Interviewer: The target is the guanine nucleotide exchange domain-containing protein of translation elongation factor EF1B beta/delta, from the DPANN group: MGMAMAVYRIYPEENADLAQLVDEISKIDKVKSVQREPIAFGLEVIKVGILFDDKKDKPEETEEKIRSLAGVREMESLDVTLIS

The starting binder is an antibody Fv: VH: QVQLQESGPGLVKPSETLSLTCTVSGGPVLSDGVAVGWIRQPPGKGLEWIGSINRFRSIQYNPSLKSRVTISVDTSKNQFSLKMNSMTAADTAVYYCARFHQEIIDVDTMLITMYAEYWGQGTLVTVSS VL: QSALTQPPSVSGAPGQRVAISCTGSSANIGGGALVHWYQQLPRTAPKLLIYGNDQRASGVPDRFSGSQSGTSASLVITGLQPEDEADYFCQSYDNFFFSVVFGTGTKVTVL

Folding the sequences together gives this model.
Amino acid sequence: MGMAMAVYRIYPEENADLAQLVDEISKIDKVKSVQREPIAFGLEVIKVGILFDDKKDKPEETEEKIRSLAGVREMESLDVTLIS
Amino acid sequence: QVQLQESGPGLVKPSETLSLTCTVSGGPVLSDGVAVGWIRQPPGKGLEWIGSINRFRSIQYNPSLKSRVTISVDTSKNQFSLKMNSMTAADTAVYYCARFHQEIIDVDTMLITMYAEYWGQGTLVTVSS
Amino acid sequence: QSALTQPPSVSGAPGQRVAISCTGSSANIGGGALVHWYQQLPRTAPKLLIYGNDQRASGVPDRFSGSQSGTSASLVITGLQPEDEADYFCQSYDNFFFSVVFGTGTKVTVL
């Protein structure tokens, strides 16, 4: 099975409710992992892992669903790697 | 047996661009669980990772070098390459190409590991006016 | 990005035990990042010695062993031999910057 994970960093809008945003991202199909990540004093981003079968689908559809959520300012692709 | 061989100039003038190529034999340049990339070592000093690319064409660069580095792969020639712009004397080093094992070791925390399983012999690049 | 600190040098007589520390932080080794080790003989490319904290690479004698505890890792050489005189580097992966990070390096001298 060719399972892979695409890892992203989500930069929230100023004053976004991070707990609500984490909850909304977690409900999206193929999202496996969601973590809050401090990047500076008082500033957090959201690190997201999307699982996909590299032979059957692509992470782009799931990425687009995340980008469309209220409170998402920017979404950065960090890595795509096979799961052993 | 996978083998890696660097090729390119040993001398580069300041402000010019370094271009190196690594030829892979004994296996495909890109395969599952593999990344290919570059590591350098200034004379008498430690190792510095430059960057890597995997079969998903996911590329990572050392943050301190990112603005002037490009790594690419040519699967038809079974090669990968390094370009580094704006070379200075501080960039004088032995440049190694390497083939890394890459995997996710914890899906829940998105924890990744990488290590260089195969190394080229290295090529000295001197930056001199 | 997180640095991995090693002692600059260690030494031992033939047959003795030496240990090389690789000190990180709660953000890397203490957070589950794996540590790998490389041996670099004079004028040669580094070669993989230990991966995944404690797994020996192919052909590596069992007198080389690795371990991890807390925020540090350790490479131990027992039965030290003259051919073990080399530079040793630890290495981990920074999961914040998505980058390979090498330790500062340790020269092992056989007395």

Where do they meet?

Designer: Mostly on target strands. The heavy chain (HC) covers L78 to S84 and a patch around M5, while the light chain (LC) reaches R9, E37 and I39. Residues without a chain label are the target's, and numbering is sequential along each chain. Nothing is assayed; all structures and binding effects are computed.

Interviewer: Suppose HC F56Y and LC F96L are present. Is this a poorer binder?

Designer: Yes, it is predicted to be poorer. HC Y56 gains a hydrogen bond to D54 but loses L82. LC L96 keeps its backbone bond to R9 but gives up the ring's packing against E37 and I39. Either loss could matter.

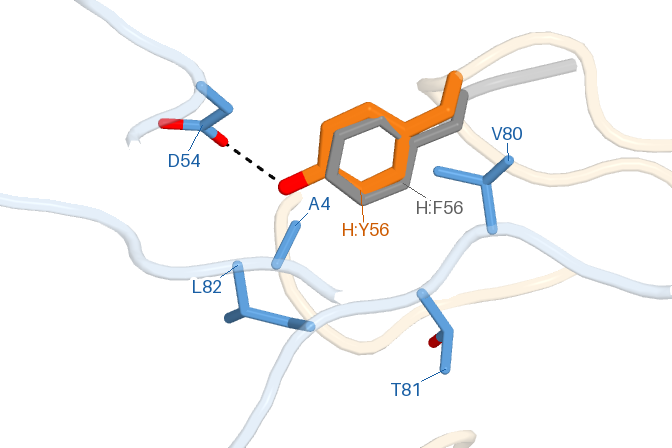
HC F56Y near D54 and L82, with the old side chain gray, the new one orange and target residues blue. The close-ups each come from a single predicted structure, whose polar contacts are dashed; the text counts only contacts that most of the models share.

Interviewer: Is HC I104N/V107R predicted to strengthen or weaken binding?

Designer: To weaken it greatly. HC N104 adds backbone bonds to L82 and S84, yet both positions lose M5. That hydrophobic patch probably suits polar side chains poorly.

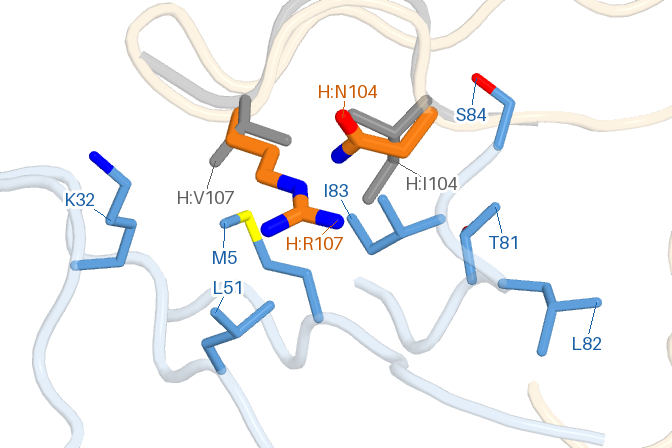
HC I104N/V107R with M5, K32 and I83.

Interviewer: Is the mutant with HC V107I and LC F96H stronger or weaker than the incumbent, our best so far?

Designer: Weaker, by prediction. HC I107 keeps valine's contacts. LC H96 hydrogen-bonds to E37 but leaves I39, perhaps a poor trade for hydrophobic packing.

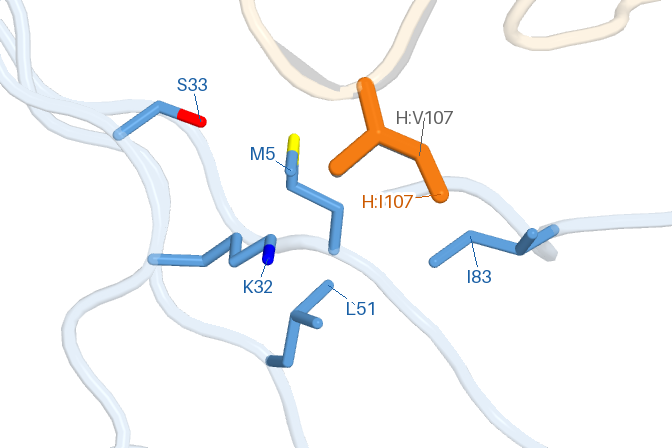
HC V107I with M5, K32 and I83.

Interviewer: Could you say whether HC Q60N/I104V is favourable for binding?

Designer: Yes, it is computed as favourable, and becomes the incumbent. The smaller HC V104 keeps M5 and T81, adds I83 and pairs backbones with L82, possibly by fitting closer to the strand. HC N60 still bonds to the L78 backbone, though it and HC S58 lose their bonds to D79. Neither swap can take sole credit.

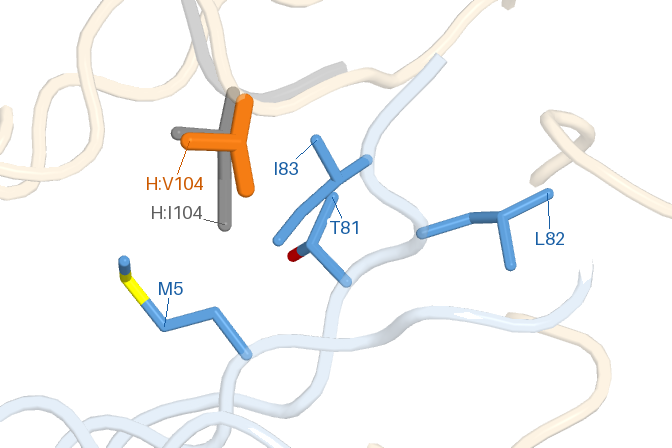
HC I104V with M5, T81, L82 and I83.

Interviewer: Before I order HC D32S/D108N with LC F96H, does it hurt binding?

Designer: Yes, predicted binding suffers badly. HC S32 removes a negative charge near D54 but now only grazes L82. HC N108 gains a backbone bond to S33 while giving up its charge near K32. LC H96 again trades I39 for a bond to E37.

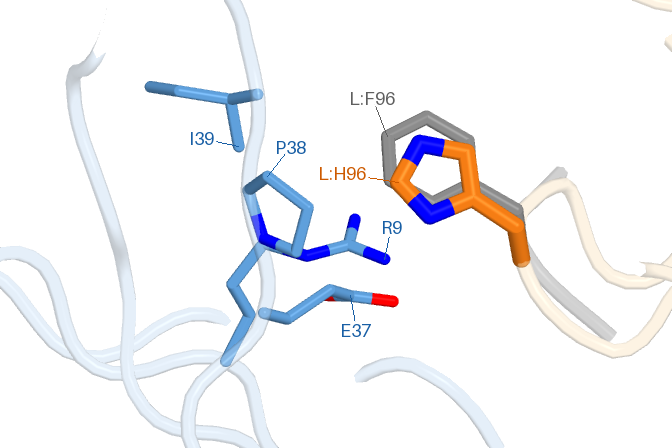
LC F96H with R9, E37 and I39.

Interviewer: How would HC D32K/V107I with LC F96W change engagement?

Designer: It sharply weakens modelled engagement. HC I107 loses M5, but HC K32 keeps L82 without repelling D54, and LC W96 adds packing against R9. These contacts don't explain so large a drop.

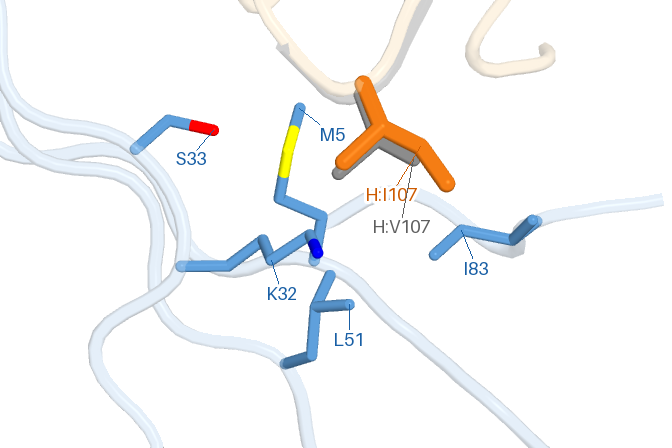
HC V107I with M5, L51 and I83.

Interviewer: Suppose we have HC T109W and LC F96G. Is binding poorer?

Designer: Yes, far poorer in the prediction. HC W109 rests against Q35, which threonine only brushes, but LC G96 loses E37, I39 and the bond to R9. HC V104 also unpairs from L82. Glycine removes the ring and may loosen its loop.

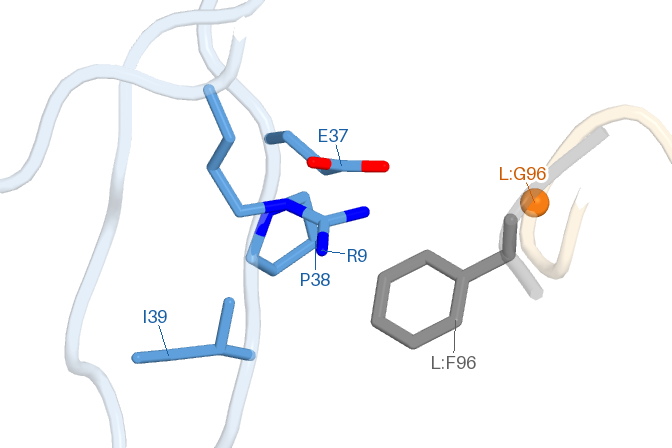
LC F96G with R9, E37 and I39.

Interviewer: Is HC E103L/T113D with LC F98H expected to strengthen or weaken binding?

Designer: It is expected to strengthen it, so all three carry forward. HC L103 exchanges a bond to S84 for hydrophobic contact with L82. LC H98 loses V7 but hydrogen-bonds to D79, as LC Y93 now does, plausibly satisfying that carboxylate. HC 113 makes no lasting contact before or after.

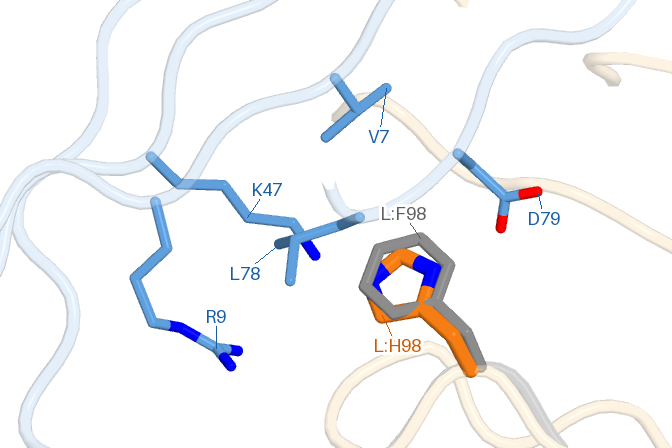
LC F98H with V7, L78 and D79.

Interviewer: Is HC L103E/V104I with LC H98F stronger or weaker than the incumbent?

Designer: It is predicted to be weaker. These swaps restore starting residues. HC E103 leaves L82 for S84, and LC F98 and LC Y93 lose their bonds to D79, although HC Q102 regains one. HC I104 keeps valine's contacts, so the other two swaps look likelier causes.

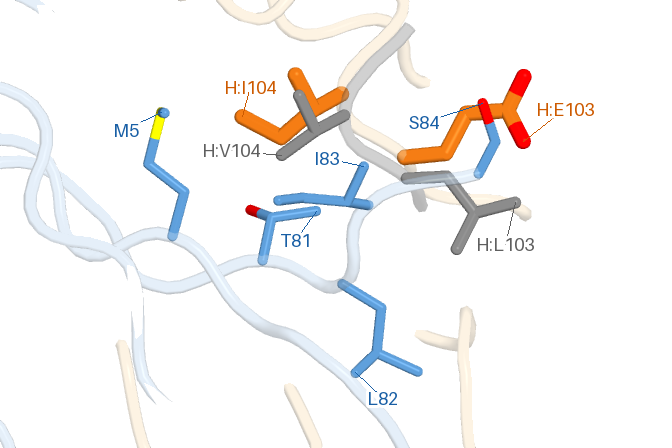
HC L103E/V104I with M5, L82 and S84.

Interviewer: Is HC F56K/D108T/M110H a favourable change?

Designer: No, it is computed as highly unfavourable. The mutant cannot be placed reliably, so its contacts are unknown. In the incumbent, HC F56 nestles against A4, F52, V80 and L82, and HC M110 against M5, V7 and V48, while HC D108 hardly touches the target. Making two hydrophobic anchors polar is a plausible cause.

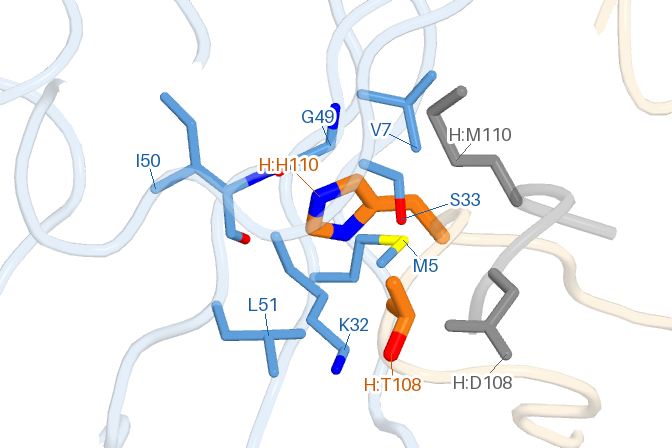
HC D108T/M110H laid onto the incumbent's pose, with M5, V7, K32 and S33.

Interviewer: Before HC Q102H/L103F goes on the order sheet, does it hurt?

Designer: No, it helps predicted binding and becomes the incumbent. HC H102 keeps the T81 packing and adds a hydrogen bond to D79 and a backbone bond to T81. The broader HC F103 covers S84 as well as L82, and HC V104 gains backbone bonds to S84. Together they seem to fasten the loop along the strand.

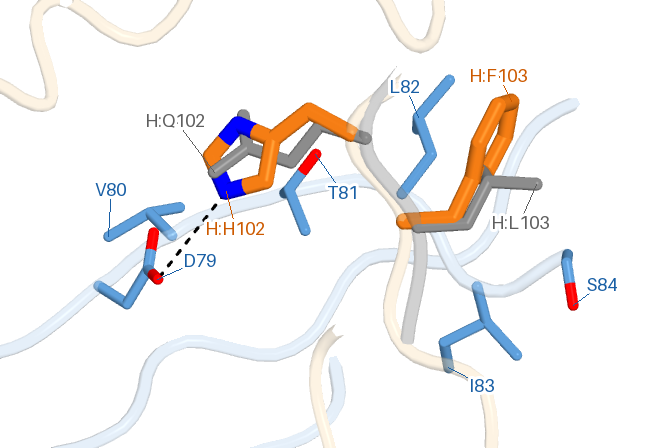
HC Q102H/L103F with D79, T81, L82 and S84.

Interviewer: What would HC F56D/F103M do to engagement?

Designer: It weakens modelled engagement. HC M103 keeps both contacts, but HC D56 retains only V80, and HC N54 and HC S58 lose their bonds to the V80 backbone. A short acid probably suits neither this hydrophobic surface nor nearby D54.

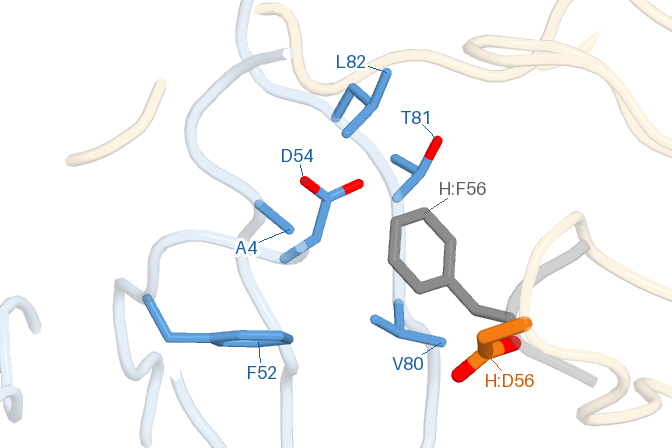
HC F56D with A4, F52, D54 and V80.

Interviewer: Suppose the binder carries HC R55Y/H102L. Does it become poorer?

Designer: Yes, predicted binding is much poorer. HC Y55 loses arginine's salt bridge to D54, and HC L102 stays against T81 without the bonds to D79 and T81. Two target acids each lose a partner, which likely contributes.

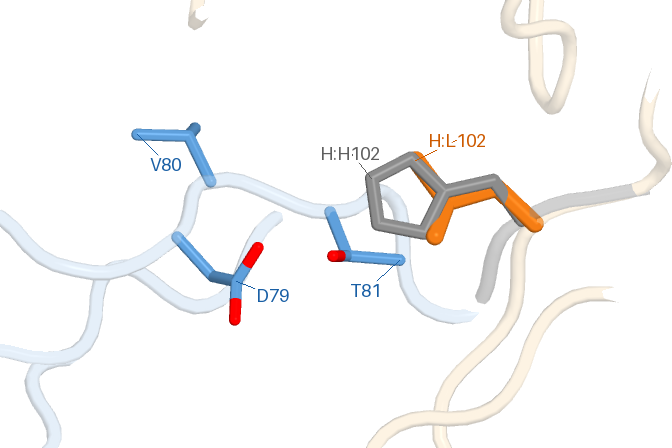
HC H102L with D79, V80 and T81.

Interviewer: Is HC N54I/S58Y/V107Q predicted to strengthen or weaken binding?

Designer: To weaken it severely. HC I54 and HC Y58 both give up bonds to the V80 backbone, though the tyrosine lies against S77, D79 and V80. HC Q107 gains L51 but loses K32 and the bond to S33. The strand's backbone appears to prefer small polar partners.

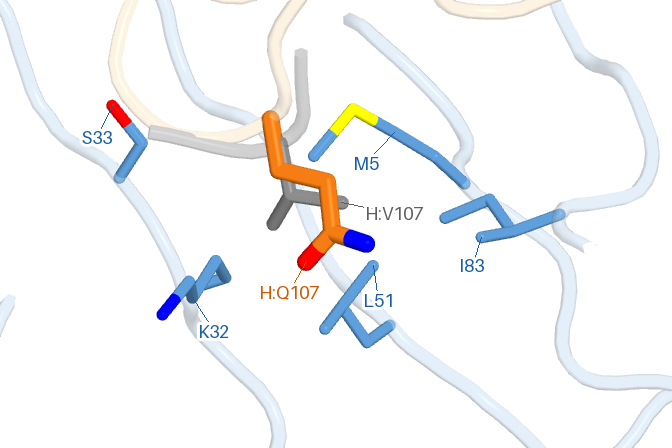
HC V107Q with M5, K32, S33 and L51.

Interviewer: Is HC R55K/H102Q a stronger or weaker binder than the incumbent?

Designer: Weaker, as modelled. HC K55 keeps the charge but not the bridge to D54, suggesting that arginine's reach or shape matters. HC Q102 retains only the T81 packing, and neighbouring HC F103 loses L82 and S84.

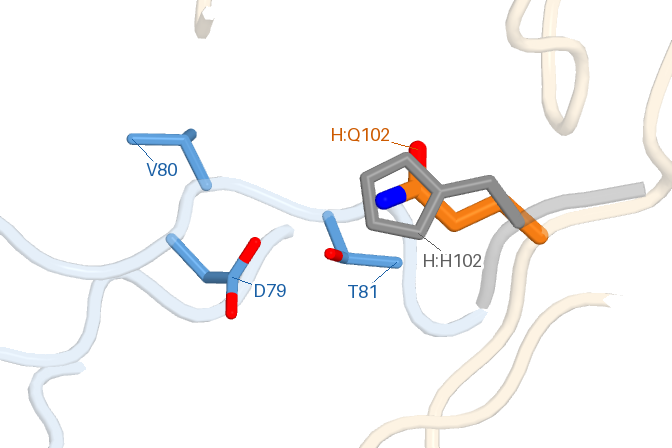
HC H102Q with D79, V80 and T81.

Interviewer: Could you say whether LC F96W/H98F is favourable?

Designer: It is predicted to be about neutral, so the incumbent stays. LC W96 reproduces phenylalanine's contacts, while LC F98 keeps its packing but loses the bond to D79. That bond may be dispensable here, unless the swaps offset each other.

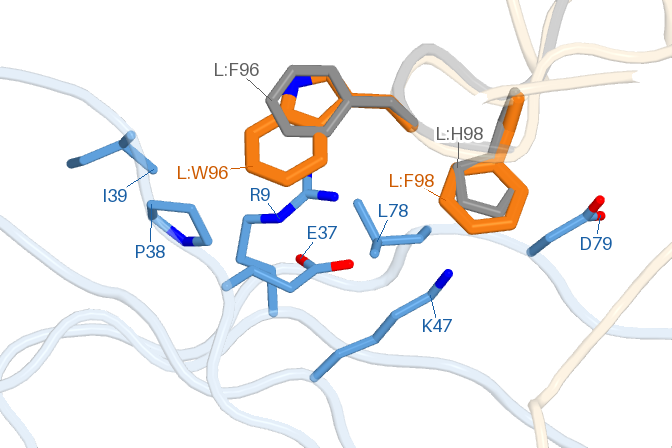
LC F96W/H98F with R9, E37, I39 and D79.

Interviewer: Which design is best overall?

Designer: The one carrying HC Q60N/Q102H/E103F/I104V/T113D and LC F98H. It has a confidently modelled interface and is predicted to bind far better than the start: VH: QVQLQESGPGLVKPSETLSLTCTVSGGPVLSDGVAVGWIRQPPGKGLEWIGSINRFRSINYNPSLKSRVTISVDTSKNQFSLKMNSMTAADTAVYYCARFHHFVIDVDTMLIDMYAEYWGQGTLVTVSS VL: QSALTQPPSVSGAPGQRVAISCTGSSANIGGGALVHWYQQLPRTAPKLLIYGNDQRASGVPDRFSGSQSGTSASLVITGLQPEDEADYFCQSYDNFFHSVVFGTGTKVTVL

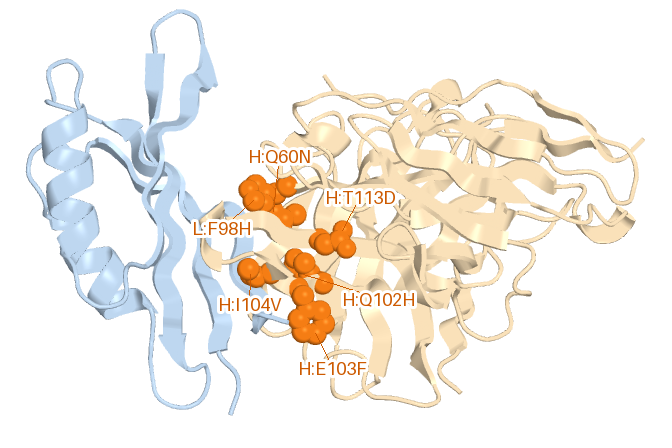
The final complex, target pale blue and binder pale orange, with side chains that differ from the start as orange spheres.

Interviewer: What does this target want from a binder?

Designer: Since the swaps come in groups, individual preferences are inferences. The predictions favour following L78 to S84 closely: small polar residues at HC 54, 58 and 60 to bond with its backbone, histidine at HC 102 for D79, phenylalanine at HC 103 over L82, and valine at HC 104 for backbone pairing beside M5.

They also favour hydrophobic anchors at HC F56, HC V107 and HC M110, arginine at HC 55 for D54, and a large aromatic at LC 96 that reaches I39. LC 98 seems more forgiving. They disfavour charged or polar replacements at those anchors, bulky groups in place of the bonds to V80, and small side chains at LC 96.